Look first at Lys86 of the target. It is the only positively charged residue at a site that also holds three acids, Glu31, Glu104 and Glu107. Around these charges lies greasier ground: Met32, Ile35, Phe38, Val53, Val102, Ile103 and Pro106. A binder here has to satisfy both characters at once.

The target is a cupin domain-containing protein from Salinicoccus. The binder is a nanobody, which reaches the target through three loops, CDR1, CDR2 and CDR3. Residues are numbered sequentially along each chain. Every structure and every verdict on binding below comes out of a computer model; nothing has been measured.

Target sequence: MKIYSFKKSEGEKISDFNSNFSLSKILRTKEMAQIGCFYLEENGVIGSHEASVPQILLVVSGEGSVQSSTTERVPIETGDAVFWEKGEEYETFSATGMTAIVIESPEIEPDEYMSLKRNI

Starting binder sequence: QVQLVESGGGLVQSGDSLRLSCTASGRTDEIPLMGWYRQAPGKRRELVADIDVAGRTTYADSVKGRFTISRDNTKDTVYLQMNSLKPEDTAVYYCNAKLWFGTGSYWGKGTQVTVSS

Each round makes its swaps on the best design so far, and they are kept only if the prediction improves.

Begin with A54S + K98H. In the binder, Ala54 of CDR2 packs against the target's Glu31 and Pro106, while Lys98 of CDR3 rests on Ser52. Quick sanity check on the pair: gain, loss, or wash?

Result: Loss, and a large one by prediction, so neither swap is kept. The model finds no reliable placement for Ser54 or His98. The contacts don't explain why, and the two swaps can't be told apart here.

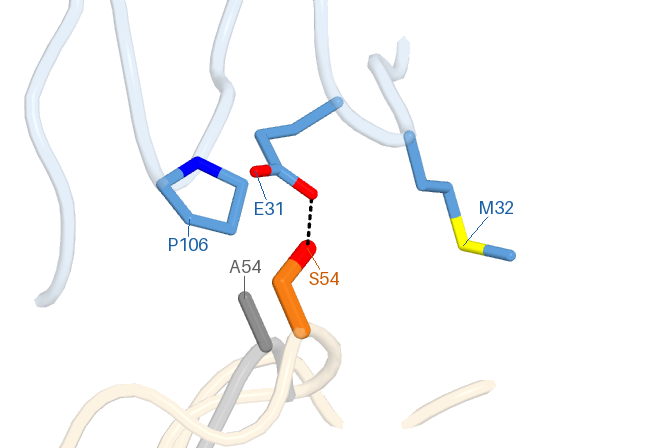
Close-up of A54S, with the old side chain in gray, the new one in orange and the target's Glu31, Met32 and Pro106 in blue. Each close-up shows one of several predicted models, with close polar atoms joined by dashes; a bond that most other predictions lack is treated as absent in the text.

Now F101I + G102T, neighbours in CDR3. Phe101 packs on the target's Gln34, Ile35, Gly36, Phe38, Val102 and Glu104, and its backbone hydrogen-bonds to Glu104. Gly102 only grazes His49 and Glu104. Choose one label: beneficial, detrimental, or neutral.

Result: Detrimental, strongly so in the model; the best design so far is unchanged. Neither new residue gets a trustworthy position. Isoleucine is greasy but smaller than phenylalanine and not aromatic, which may leave this broad contact poorly filled.

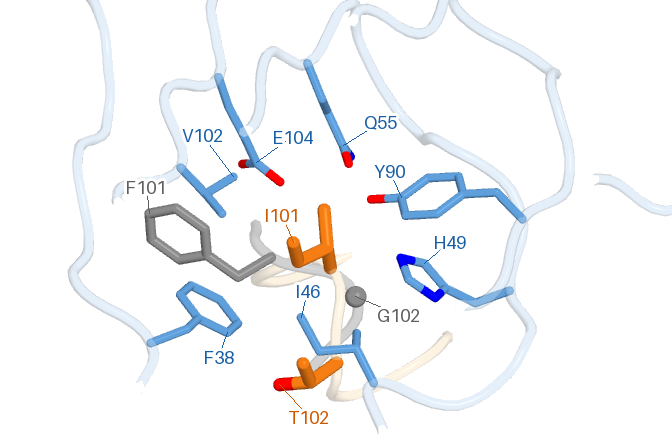
Close-up of F101I and G102T near the target's Phe38, His49, Val102 and Glu104.

Next, D52F + W100K. Asp52 in CDR2 packs on the target's Pro106. Trp100 in CDR3 lies against Gln34, Val53 and Glu104. How would this variant bind, compared with the best design so far?

Result: Much more weakly, the model predicts, and both swaps are dropped. No dependable pose emerges. Lysine could in principle pair with Glu104, but it lacks tryptophan's broad aromatic surface, a possible reason for the loss. The part played by Phe52 stays unknown.

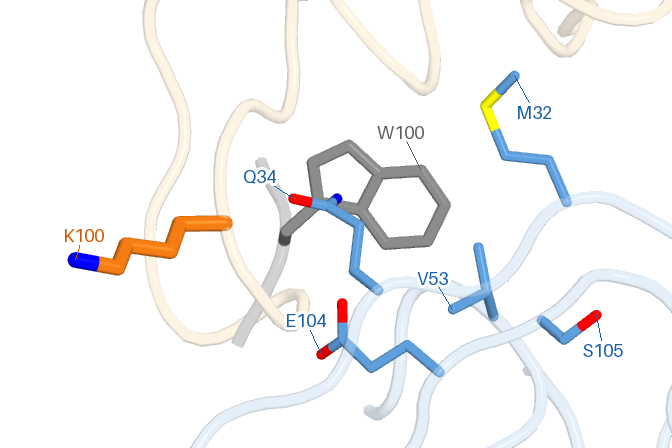
Close-up of W100K near the target's Met32, Gln34, Val53 and Glu104.

Take D50Y + K98R. Asp50 in CDR2 forms a salt bridge with the target's Lys86, and Lys98 packs on Ser52. What is the effect on binding to the target?

Result: Unfavourable: predicted binding suffers badly, and the design stays as it was. The new side chains can't be placed with confidence. Arginine keeps the positive charge at 98, whereas tyrosine is far bulkier than aspartate, so crowding at position 50 is one possible cause.

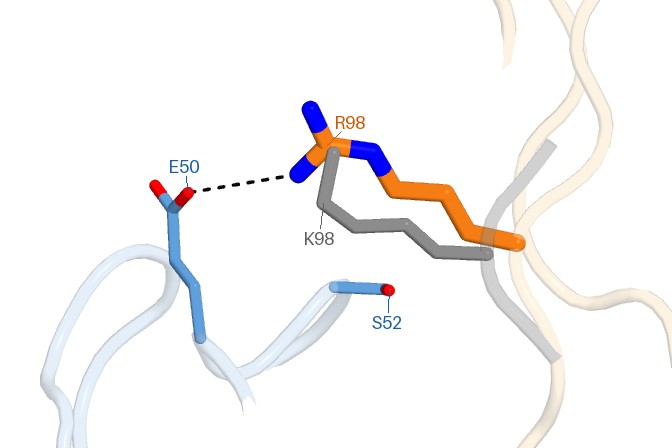
Close-up of K98R near the target's Glu50 and Ser52.

Consider P32M + T103L. Pro32 in CDR1 lightly touches the target's Ser52 and Val53. Thr103 in CDR3 has no steady contact. Gain, loss, or wash?

Result: Gain, a plain one by prediction, and both swaps are carried forward. The binder's new Met32 packs on the target's own Met32 and on Gln34, Val53 and Glu104, and Leu103 brushes Phe38. Trp100 gives up Val53 and Glu104 in exchange. Methionine's longer, greasy side chain probably helps, though the pair was only tested together.

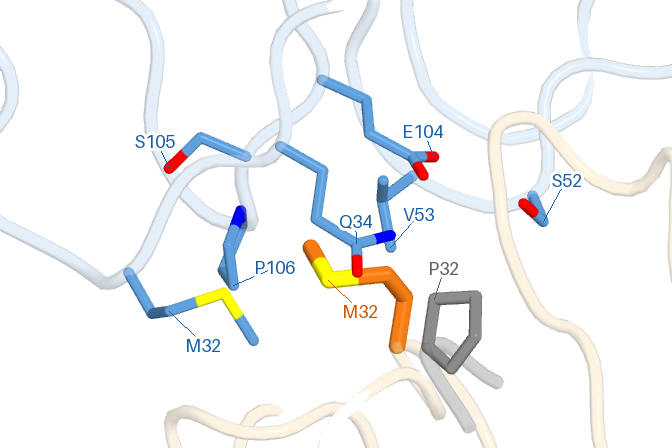
Close-up of P32M near the target's Met32, Gln34, Val53 and Glu104.

On this new design, try L33S + F101R. Leu33 in CDR1 packs on the target's Ser52 and Lys86. Phe101 keeps its wide contact, which now includes Ile103, and its backbone bond to Glu104. Beneficial, detrimental, or neutral?

Result: Detrimental by a wide margin, according to the model, and neither swap stays. The variant has no settled pose. Putting a charged arginine among Phe38, Val102 and Ile103 is likely to be costly, even with Glu104 close by.

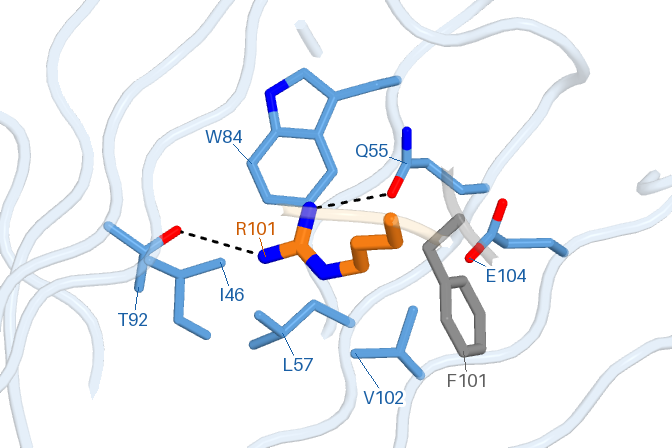
Close-up of F101R near the target's Ile46, Leu57, Val102 and Glu104.

What about L33F + G102I? Leu33 still packs on the target's Ser52 and Lys86, and Gly102 now just grazes Ser52. Describe how this variant binds next to the best design so far.

Result: Far more weakly, as modelled, so Leu33 and Gly102 remain. No placement is reliable. Both swaps add bulk, and there may be no room for it, but the round can't say at which position.

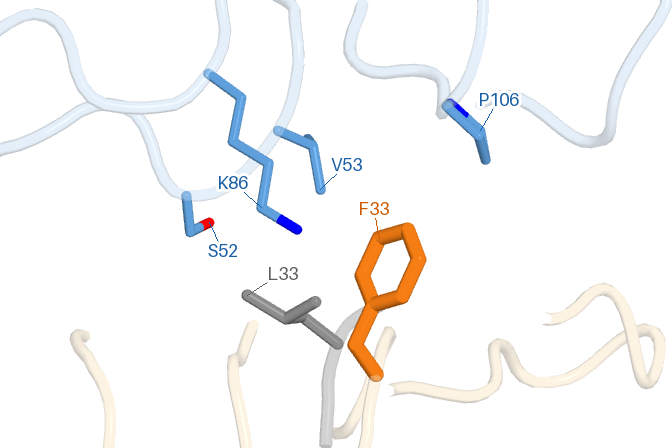
Close-up of L33F near the target's Ser52, Val53, Lys86 and Pro106.

D50Y returns, this time as D50Y + F101M. Asp50 holds its salt bridge to the target's Lys86, and Phe101 spans Gln34 through Phe38 and Val102 through Glu104. How does binding respond?

Result: Unfavourable, with a large predicted drop; nothing is carried forward. The model can't fix either residue in place. Methionine is greasy but not aromatic, so it may be a poor stand-in for phenylalanine, and bulky Tyr50 may again contribute.

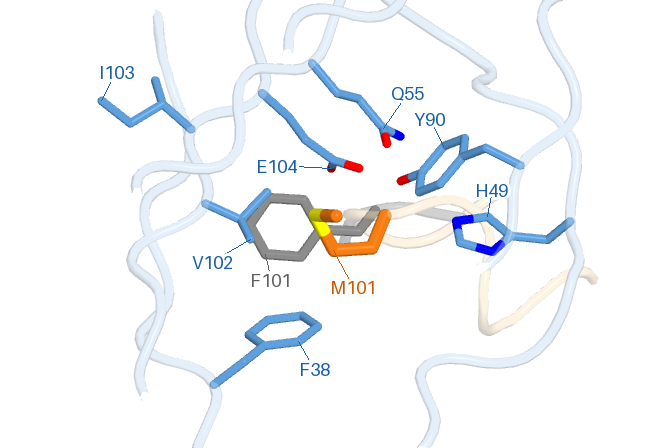
Close-up of F101M near the target's Phe38, His49, Val102 and Glu104.

Now E30T + K98T. Glu30 in CDR1 makes a slight contact with the target's Gln34, and Lys98 packs on Ser52. A gain, a loss, or a wash?

Result: Loss, predicted to be severe, and the design is left alone. Neither threonine has a confident position. The old contacts are modest and don't account for so large a fall.

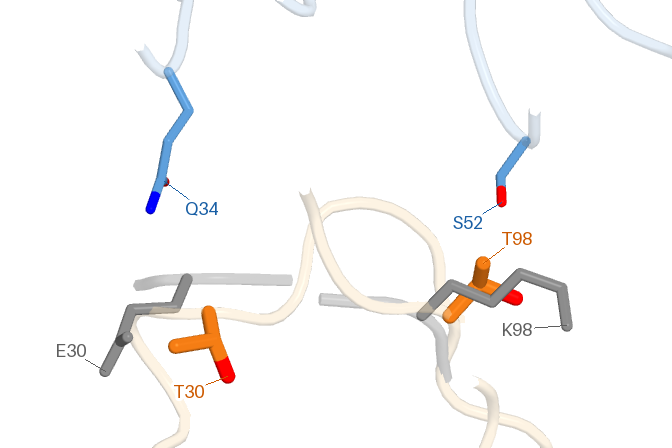
Close-up of K98T and E30T near the target's Gln34 and Ser52.

Try acids with V53E + G102E. Val53 in CDR2 packs on the target's Met32 and Pro106, while Gly102 skims Ser52. Which label fits: beneficial, detrimental, or neutral?

Result: Detrimental, and heavily so in the prediction; both swaps are discarded. The pose is lost. Two new negative charges arrive at a site already rich in glutamates, and one of them replaces a greasy contact, so repulsion is a reasonable suspicion.

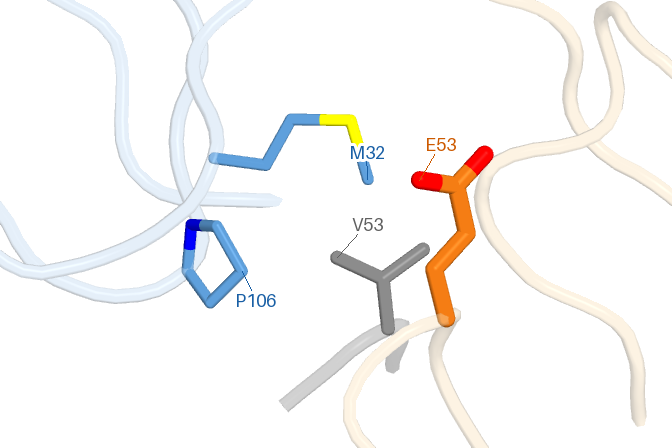
Close-up of V53E near the target's Met32 and Pro106.

Consider D50A + L103Y. Asp50 supplies the salt bridge to the target's Lys86, and Leu103 lightly touches Phe38. How does the variant bind beside the best design so far?

Result: Just about as well, by the model's estimate, and without an improvement the swaps aren't adopted. Ala50 has no steady contact, and Lys98 loses Ser52, yet Tyr103 packs on Phe38. That aromatic contact may offset the lost charge pair.

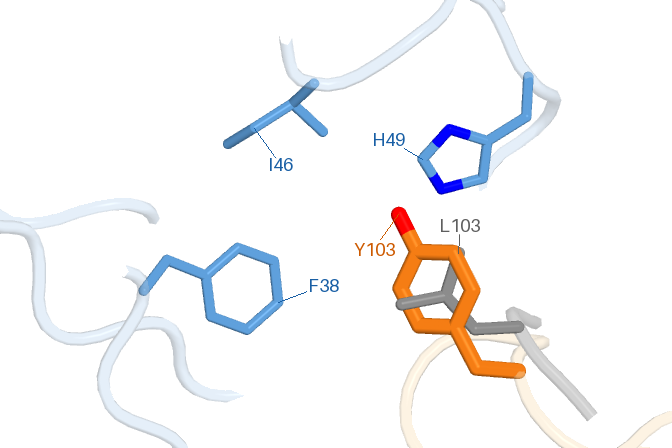
Close-up of L103Y near the target's Phe38, Ile46 and His49.

Here is a subtle pair, I31V + F101Y. Ile31 in CDR1 has no steady contact with the target. Phe101 makes its usual broad one, from Gln34 to Glu104. Characterise the effect on binding.

Result: Unfavourable: the model expects binding to fall sharply, and Phe101 stays. No pose can be trusted. Tyrosine is phenylalanine plus a polar hydroxyl, which may sit badly among greasy neighbours.

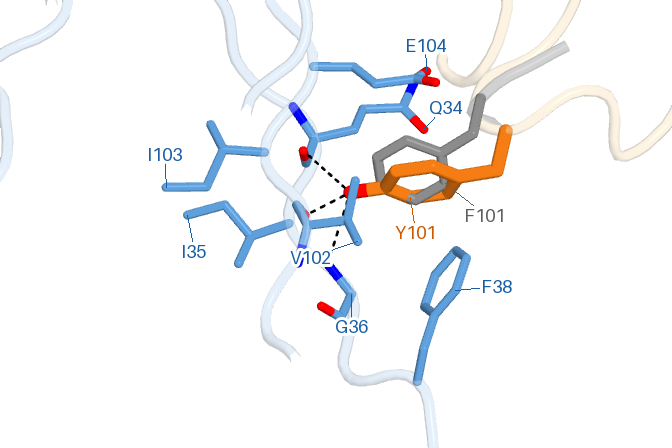
Close-up of F101Y near the target's Gln34, Phe38, Val102, Ile103 and Glu104.

Next, D52E + W100F. Asp52 packs on the target's Pro106, and Trp100 now packs on Gln34 alone. Gain, loss, or wash?

Result: Loss, again large in the prediction, with both originals retained. The variant can't be placed reliably. Phenylalanine is aromatic but smaller than tryptophan, so lost surface is one possible reason. Glu52 could matter too.

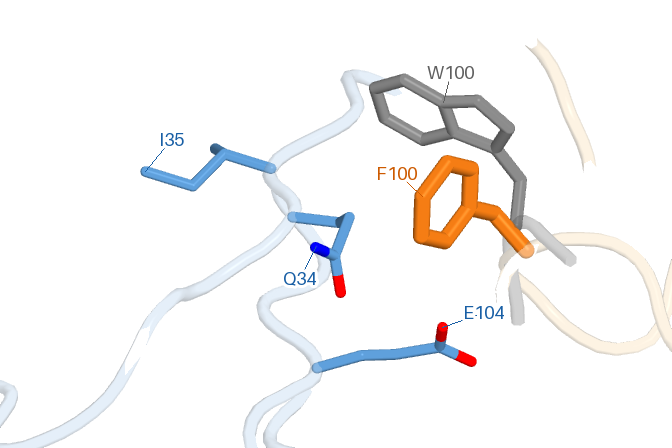
Close-up of W100F near the target's Gln34, Ile35 and Glu104.

Test the newer methionine with M32Y + L99I. The binder's Met32 packs on the target's Met32, Gln34, Val53 and Glu104. Leu99 in CDR3 barely reaches Glu104. Beneficial, detrimental, or neutral?

Result: Detrimental, with a steep predicted decline, so Met32 and Leu99 stay. The model offers no confident placement. Tyrosine is bulkier and more rigid than methionine, and may not fit the same space.

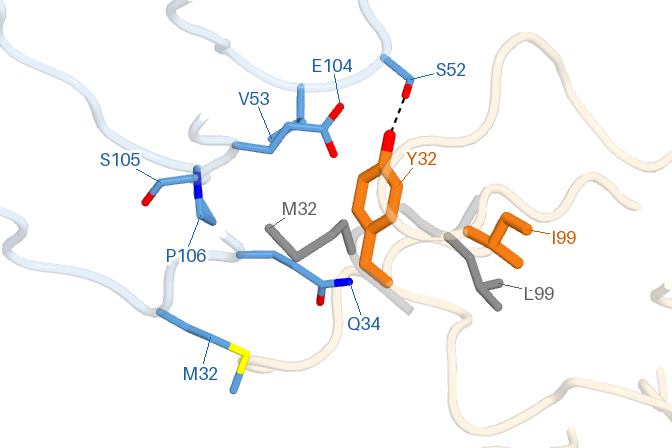
Close-up of M32Y and L99I near the target's Met32, Gln34, Val53 and Glu104.

K98H comes back with a new partner, as K98H + L99T. Lys98 packs on the target's Ser52, and Leu99 just touches Glu104. How does this variant bind, set against the best design so far?

Result: More tightly, the model predicts, and clearly enough that both swaps are carried forward. His98 packs on Ser52 as lysine did, and Thr99 keeps the light touch on Glu104. With the contacts unchanged, they don't explain the gain.

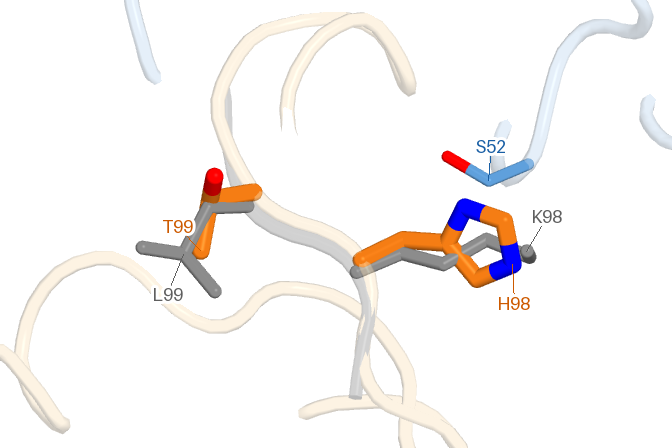
Close-up of K98H and L99T near the target's Ser52.

A54S also returns, in A54S + R56K. Ala54 packs on the target's Glu31 and Pro106, and Arg56 in CDR2 forms a salt bridge with Glu107. What does this do to binding?

Result: Neutral: predicted binding is essentially unaltered, so the swaps aren't adopted. Ser54 keeps both of its contacts. Lys56 trades the salt bridge for packing on Pro106 and a side-chain hydrogen bond to that residue's backbone. The similar size of alanine and serine, and the shared charge of arginine and lysine, fit this result.

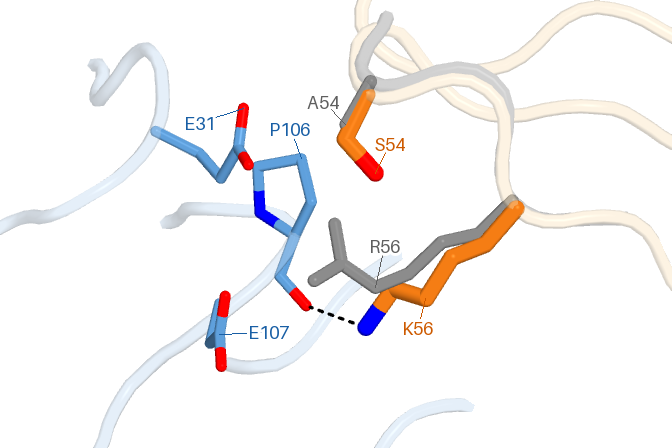
Close-up of A54S and R56K near the target's Glu31, Pro106 and Glu107.

Now E30Q + M32L. Glu30 makes a backbone hydrogen bond to the target's Gln34. The binder's Met32 packs on the target's Met32, Gln34, Val53 and Glu104. Gain, loss, or wash?

Result: Loss, and a large one as computed; the design holds. Gln30 keeps the backbone bond, and Leu32 keeps all its contacts but Val53. Elsewhere, Leu33 and His98 pick up Val53, His98 hydrogen-bonds to Glu104, and Ala54 lets go of Pro106. These mixed changes don't explain so large a loss.

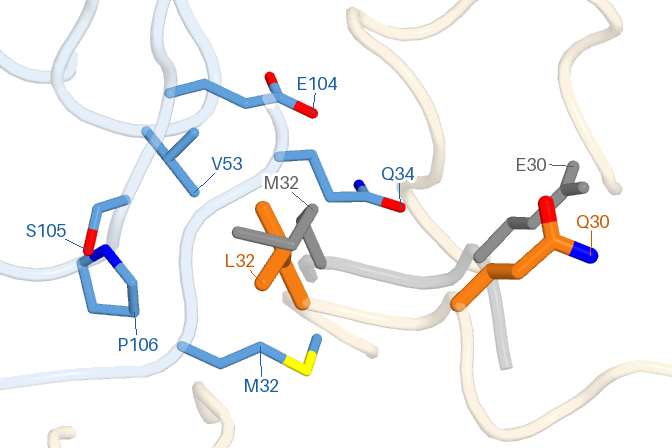
Close-up of M32L and E30Q near the target's Met32, Gln34, Val53 and Glu104.

Take T58Q + W100F. Thr58 in CDR2 hydrogen-bonds to the target's Lys86, and Trp100 packs on Gln34. Which label: beneficial, detrimental, or neutral?

Result: Detrimental, by a large predicted margin, and both swaps are rejected. This time there is a pose to read. Gln58 only grazes Lys86, and Phe100 only grazes Gln34, Ile35 and Glu104. Two contacts weaken together, with phenylalanine's smaller surface a likely part of it.

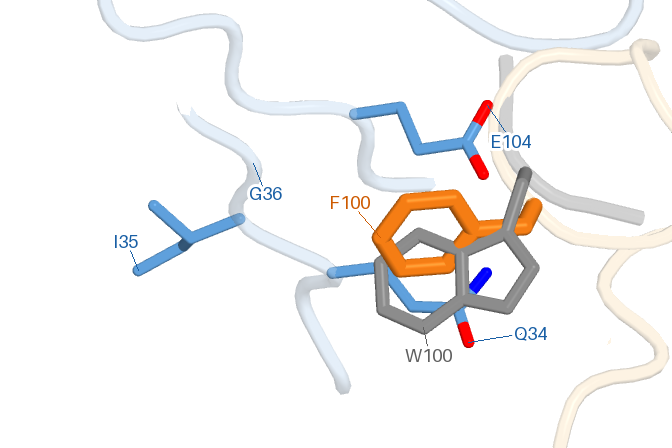
Close-up of W100F near the target's Gln34, Ile35, Gly36 and Glu104.

Finally, L33P + F101P. Leu33 packs on the target's Ser52. Phe101 packs on Ile35, Gly36, Phe38, Val102, Ile103 and Glu104, with its backbone bonded to Glu104. How does the variant bind, compared with the best design so far?

Result: Much more weakly, the model says, and neither proline is kept. No reliable pose remains. Proline is small, not aromatic, and has no backbone N-H to offer, so it probably suits position 101 poorly.

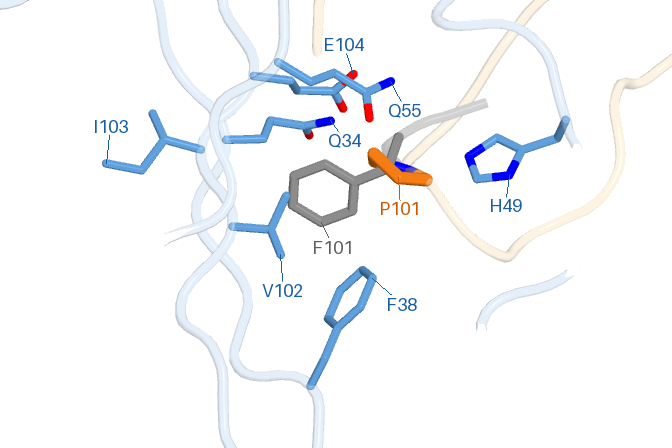
Close-up of F101P, laid onto the earlier design's pose, near the target's Phe38, Val102, Ile103 and Glu104.

The overall best is therefore the start plus P32M + T103L + K98H + L99T. It is predicted to bind far better than the start, with moderate confidence in its modelled interface.

Final binder sequence: QVQLVESGGGLVQSGDSLRLSCTASGRTDEIMLMGWYRQAPGKRRELVADIDVAGRTTYADSVKGRFTISRDNTKDTVYLQMNSLKPEDTAVYYCNAHTWFGLGSYWGKGTQVTVSS

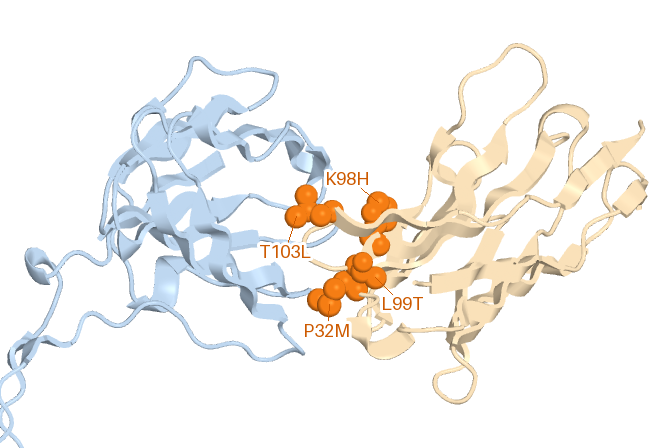
The whole final complex, with the target in pale blue, the binder in pale orange and the side chains that differ from the start as orange spheres.

So what does this target want from a binder? The predictions favor a large aromatic anchor in CDR3. Phe101 covers Phe38, Val102 and Ile103, and every replacement tried, whether greasy, charged, polar or proline, belongs to a losing pair. Trp100 beside it looks similar: lysine and phenylalanine both come with heavy losses. Since each had a partner, these are strong hints, not proofs.

In CDR1, position 32 favors a long, flexible, greasy side chain. Methionine arrives with a gain, while tyrosine and leucine appear in losing pairs. Leu33 is best left alone, since serine, phenylalanine and proline all sit in losing pairs.

In CDR2, Asp50 pairs with Lys86, but the charge isn't strictly needed: alanine is tolerated alongside Tyr103, whereas tyrosine at 50 appears only in losses. Position 56 wants a positive charge near Glu107 and Pro106, and position 54 a small residue. Thr58 is worth keeping for its bond to Lys86, and Val53 for its greasy contact with Met32 and Pro106.

Position 98 accepts histidine against Ser52, at least with Thr99 beside it, and position 103 takes leucine or tyrosine facing Phe38. What to avoid? Most of all, disturbing Phe101 or Trp100. Be wary, too, of any side chain at Gly102 and of extra negative charge near the target's glutamates, though neither has been tested alone.